The starting design is a 118-residue nanobody directed at a YCII-related domain-containing protein from Sphingomonadales.

Target sequence: MASFIISLTYTAPIEQVDALMKDHVAWLKANHEDGHFFGWGRKVPREGGIILATGESRDAIAALAARDPFVAGGVAEAEVIEWAPSFLDDSIVGLQ

Starting nanobody: EVQLVESGGGLVQPGGSLRLSCAASDYIDSFAFIGWYRQAPGKGREFVAAITSSGSINYADSVKGRFTISRDNSKNTVYLQMNSLRAEDTAVYYCAASPKSQATPLYWGQGTQVTVSS

Numbering runs sequentially along each chain and follows no antibody scheme. However plausible, the structures and binding effects described here are computed, not measured.

The nanobody lies across an alanine-rich helical surface and an adjoining strand. Its Phe33, in CDR1, and framework Phe47 cover the target's Ala62, Ala66 and Arg67, while framework Tyr37 and Arg45 hydrogen-bond to the target backbone. CDR2 spans the target's Asp59 to Arg67, and the latter forms a salt bridge with the binder's Asp61. CDR3 runs along the strand at the target's Glu77 and Ala78. Each variant is compared with the baseline, the best design up to that point.

### Variant 1: F33I

The binder's Phe33 rests on the target's Ala62 and Ala66. Incorporating F33I is predicted to reduce affinity. Isoleucine keeps Ala62 but misses Ala66, and the binder's Pro105 loses the target's Val71. A shorter, branched side chain probably covers this surface less well than a ring.

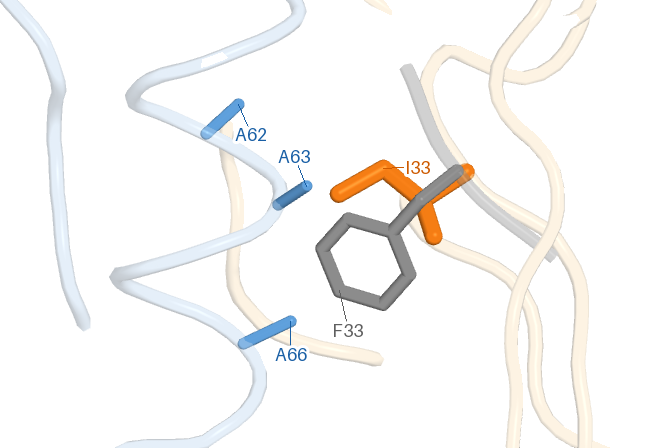
F33I beside target Ala62, Ala63 and Ala66, with the old side chain gray, the new one orange and target residues blue. In every panel, a dashed line is a polar contact in that particular model; the description keeps to bonds found in a majority of the models.

### Variant 2: T104D

In CDR3, Thr104 lies against the target's Glu77 and hydrogen-bonds to its Ala78 backbone. With T104D introduced, predicted affinity falls sharply. No reliable pose emerges, but a carboxylate beside Glu77 would plausibly be repelled.

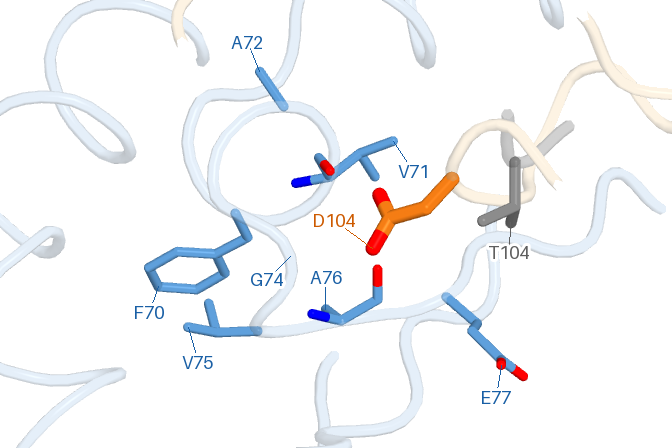
T104D, overlaid on the baseline pose, near target Val71, Ala76 and Glu77.

### Variant 3: F33W

F33W enlarges the ring that covers the target's Ala62 and Ala66. It underperforms the baseline by a wide computed margin. The complex is uncertain, though the indole may be too large to sit against the helix.

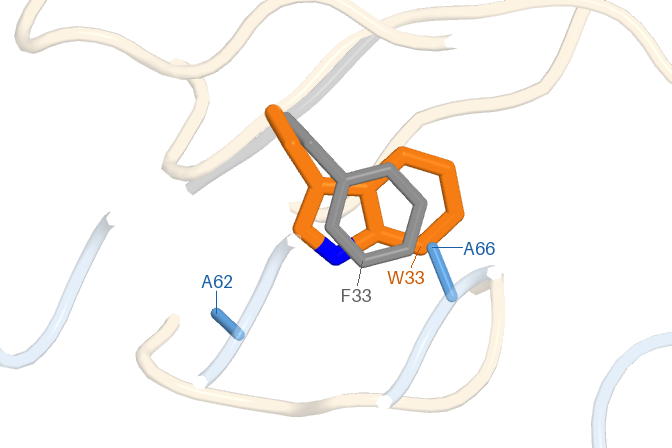
F33W, overlaid on the baseline pose, with target Ala62 and Ala66.

### Variant 4: F33W/T104H

F33W/T104H replaces both the phenylalanine over the target's helix and the threonine beside its Glu77. Binding is predicted to be much weaker than the baseline's, with no dependable placement. Since F33W alone produces a large loss, the histidine cannot be judged.

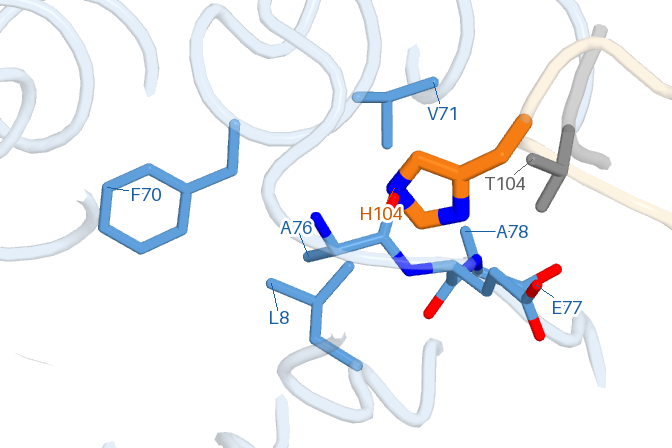
T104H, overlaid on the baseline pose, near target Val71, Glu77 and Ala78.

### Variant 5: P105V

The binder's Pro105 contacts the target's Val71. In the P105V variant, the modelled association is weaker than in the baseline, and the pose is uncertain. Valine is also nonpolar, so proline's restraint of the CDR3 backbone may be what matters.

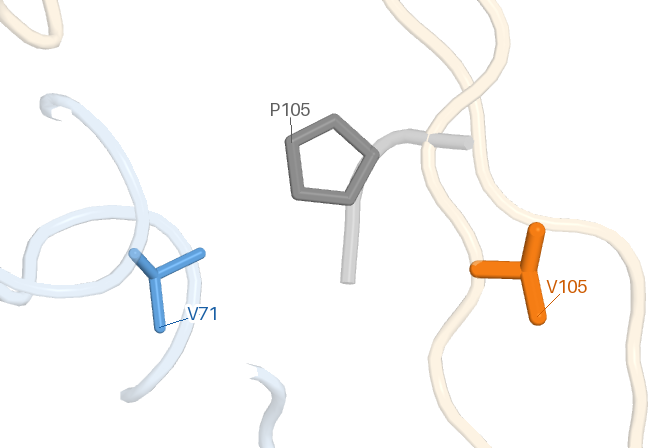
P105V, overlaid on the baseline pose, beside target Val71.

### Variant 6: P105T

P105T swaps the same proline, against the target's Val71, for a small polar residue. It makes predicted binding much weaker and leaves the arrangement unresolved. Threonine presumably frees the backbone as valine does, while also bringing a hydroxyl to a nonpolar contact.

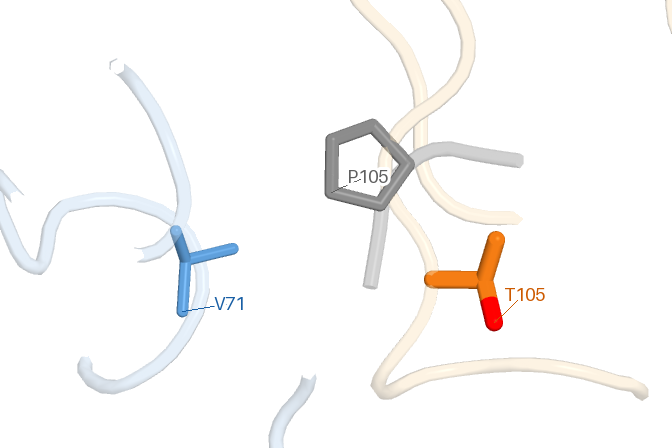
P105T beside target Val71.

### Variant 7: Q102W

Gln102, in CDR3, only grazes the target's Ala78. Incorporating Q102W is expected to reduce affinity greatly. No trustworthy pose is available to explain this, although the loop may lack room for an indole.

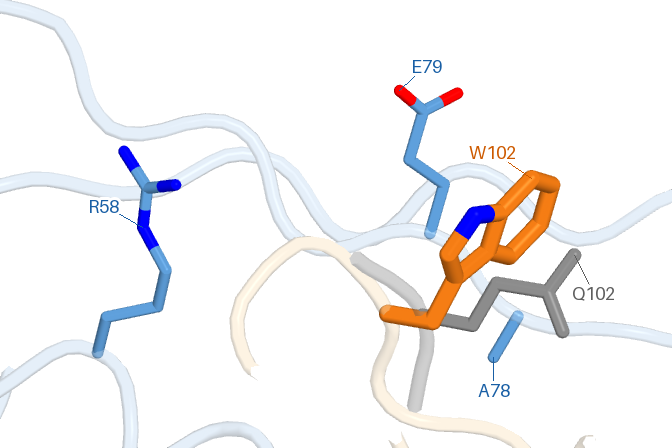
Q102W near target Arg58, Ala78 and Glu79.

### Variant 8: T104L

T104L replaces the threonine that meets the target's Glu77 and Ala78 backbone. With leucine introduced, computed affinity drops steeply and the binder has no settled position. Charge cannot explain this loss, which suggests that threonine's compact shape or hydroxyl also matters.

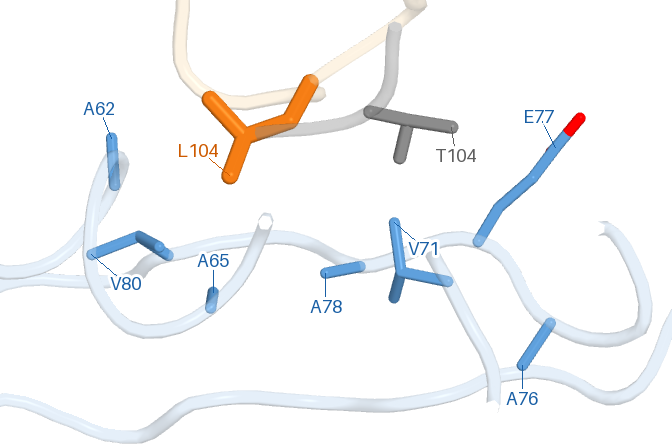
T104L among target Val71, Ala76, Glu77 and Ala78.

### Variant 9: N58G/P105Q

The binder's Asn58, in CDR2, touches the target's Ala63 and Arg67, while its Pro105 meets Val71. N58G/P105Q is predicted to fall far short of the baseline, without a credible pose. Losing proline may suffice, as the earlier changes there suggest, but neither change is isolated.

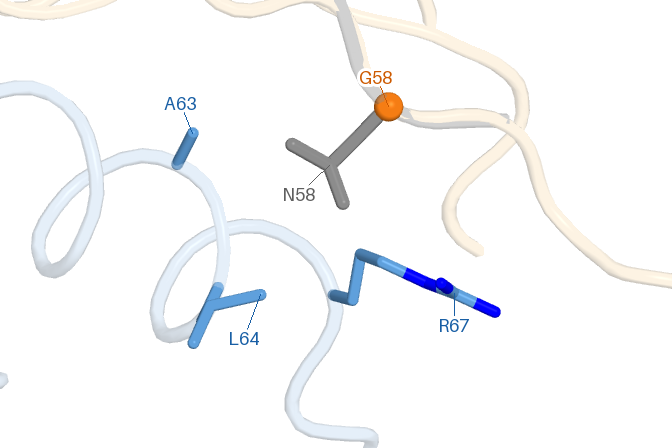
N58G, overlaid on the baseline pose, near target Ala63, Leu64 and Arg67.

### Variant 10: N58D

N58D gives a negative charge to the position beside the target's Ala63 and Arg67. Predicted binding is stronger than the baseline's. Aspartate gives up Ala63 but stays against Arg67 and forms a salt bridge with it, probably adding attraction with little change of shape. N58D is carried forward.

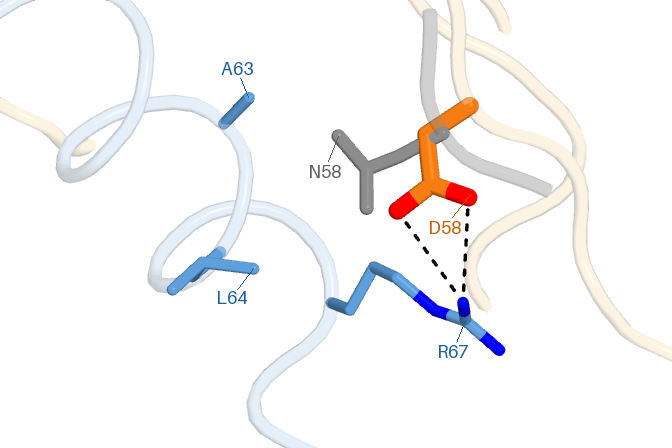
N58D near target Ala63, Leu64 and Arg67.

### Variant 11: S53K/Y59F

The binder's Ser53 hydrogen-bonds to the target's Asp59, and the binder's Tyr59 makes a backbone hydrogen bond to the target's Arg67. In the S53K/Y59F variant, modelled binding is far weaker than in the baseline, and the pose is doubtful. Lysine may be too long to replace serine's bond, despite its complementary charge, but the two changes cannot be separated.

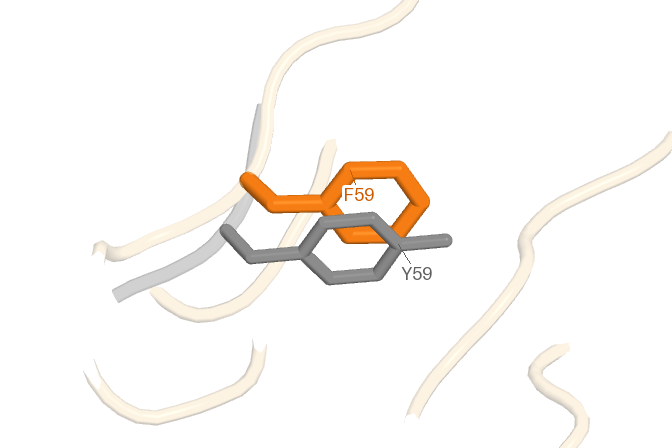
Y59F, with no target residue close enough to be drawn.

### Variant 12: K100D/S101Y

In CDR3, Lys100 makes a backbone hydrogen bond to the target's Arg58, which Ser101 just brushes. K100D/S101Y makes predicted binding much weaker, with no clear docking arrangement. An acid near the target's Asp59, the tyrosine's bulk, or both could be responsible.

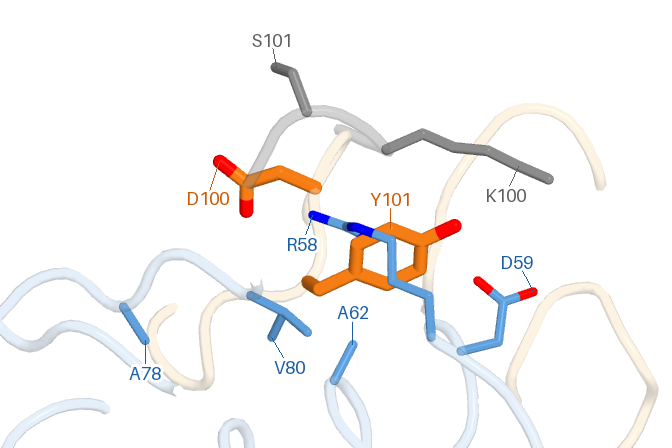
K100D/S101Y, overlaid on the baseline pose, near target Arg58, Asp59 and Ala62.

### Variant 13: F33K

F33K exchanges the ring over the target's Ala62 and Ala66 for a flexible, charged chain. Incorporating it is predicted to reduce affinity severely. The pose is unreliable, but alanine methyl groups would offer a buried charge no compensation.

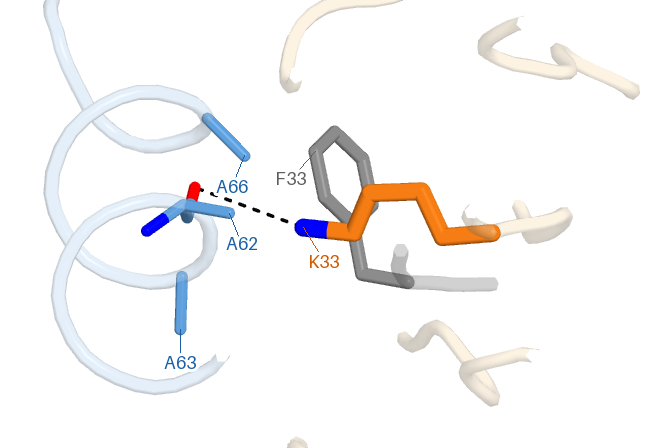
F33K beside target Ala62, Ala63 and Ala66.

### Variant 14: F33Y

F33Y adds a hydroxyl to that same ring over the target's Ala62 and Ala66. With it introduced, predicted affinity rises. Tyrosine keeps these contacts and reaches Ala63, while the binder's Ala32 now meets the target's Asp59. Taken with isoleucine, tryptophan and lysine, this suggests that a single flat ring fits best. F33Y joins N58D in the baseline.

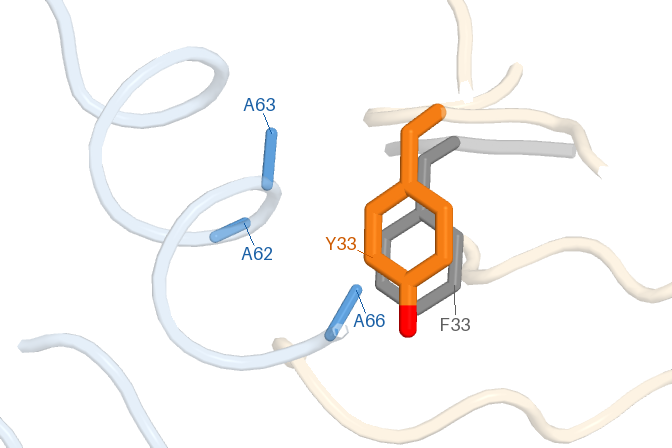
F33Y beside target Ala62, Ala63 and Ala66.

### Variant 15: D58T

The binder's Asp58 lies against the target's Arg67 and forms a salt bridge with it. D58T is computed to underperform the baseline heavily, and its placement is uncertain. Neutral threonine cannot form that bridge, supporting the inference that charge is valuable here.

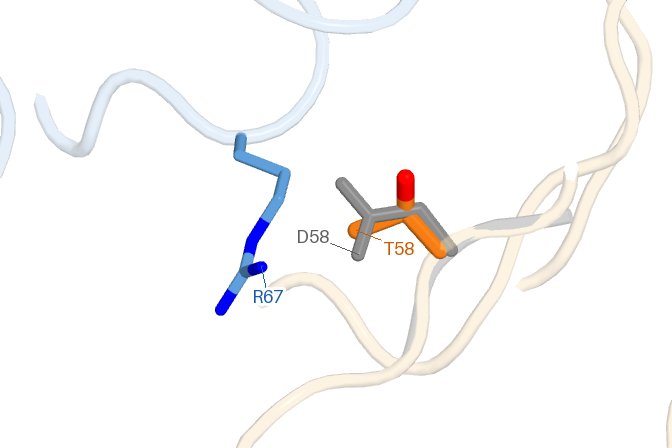
D58T, overlaid on the baseline pose, beside target Arg67.

### Variant 16: Y59W/Q102S

The binder's Tyr59 bonds through its backbone to the target's Arg67, while Gln102 lightly touches the target's Arg58, Ala62 and Ala78. Binding of Y59W/Q102S is predicted to be much stronger than the baseline's. Trp59 preserves the bond to Arg67, and Ser102 gains a backbone hydrogen bond to Arg58, although the binder's Ala32 loses the target's Asp59. A smaller residue may let CDR3 settle closer, but neither change can be credited alone. Both are carried forward.

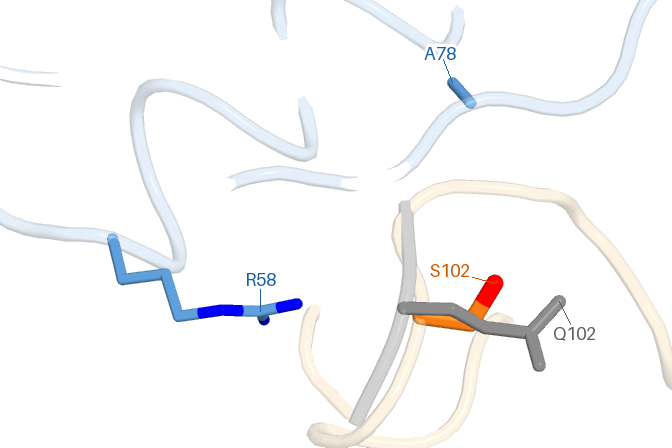
Q102S near target Arg58 and Ala78.

### Variant 17: A32R

Ala32, in CDR1, sits at the fringe of the target's Arg58, Asp59 and Ala62. In the A32R variant, the predicted association is far weaker than in the baseline, and no convincing pose is found. Crowding or repulsion from Arg58 may outweigh any attraction to Asp59.

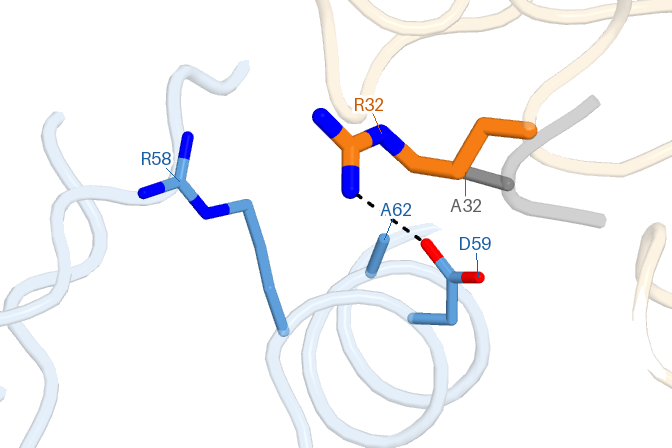
A32R near target Arg58, Asp59 and Ala62.

### Variant 18: A103V

The binder's Ala103 nestles against the target's Ala62 and Ala78 and pairs with the Ala78 backbone. A103V makes predicted binding much weaker. Valine retains these interactions and reaches the target's Ala65 and Val80. However, the binder's Tyr33 loses Ala63, Lys100 loses its salt bridge to Asp59, and Ser102 loses its bond to Arg58. The added bulk probably displaces its neighbors.

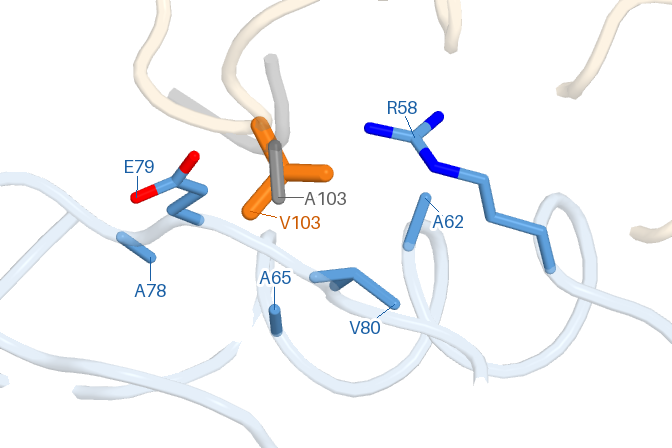
A103V among target Ala62, Ala65, Ala78 and Val80.

### The resulting design

The best design is variant 16, which carries F33Y/N58D/Y59W/Q102S. Its interface is modelled with confidence, and it is predicted to bind far better than the starting nanobody.

Final sequence: EVQLVESGGGLVQPGGSLRLSCAASDYIDSFAYIGWYRQAPGKGREFVAAITSSGSIDWADSVKGRFTISRDNSKNTVYLQMNSLRAEDTAVYYCAASPKSSATPLYWGQGTQVTVSS

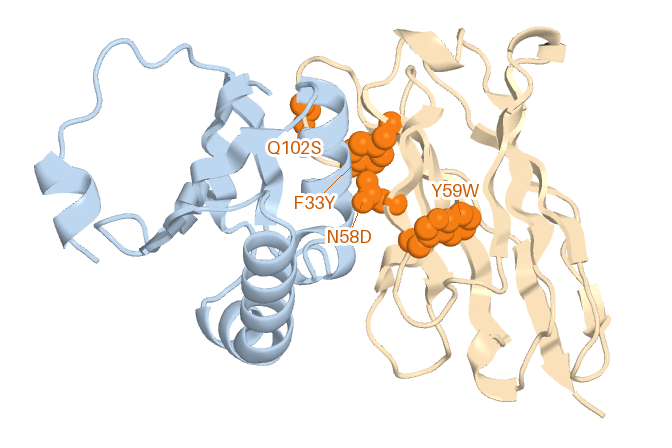
The final complex, with the target pale blue, the binder pale orange and side chains that differ from the start as orange spheres.

### What the target wants

On the target's helix, the predictions favor a single aromatic ring at binder position 33, preferably tyrosine, covering Ala62, Ala63 and Ala66. The target's Arg67 suits acidic partners, supplied by the binder's Asp58 and Asp61, while the target's Asp59 is met by the binder's Ser53 and Lys100. Framework Tyr37, Arg45 and Phe47 hold their contacts in the final model but are untested.

In CDR3, the predictions favor compact residues: Ala103 and Thr104 along the target's Glu77 and Ala78, and Pro105 against its Val71. The binder's Ser102 and Trp59 are supported only as a pair. They disfavor extra bulk at binder positions 32, 102 and 103, isoleucine, tryptophan or lysine at 33, aspartate or leucine at 104, and loss of either the proline at 105 or the acid at 58.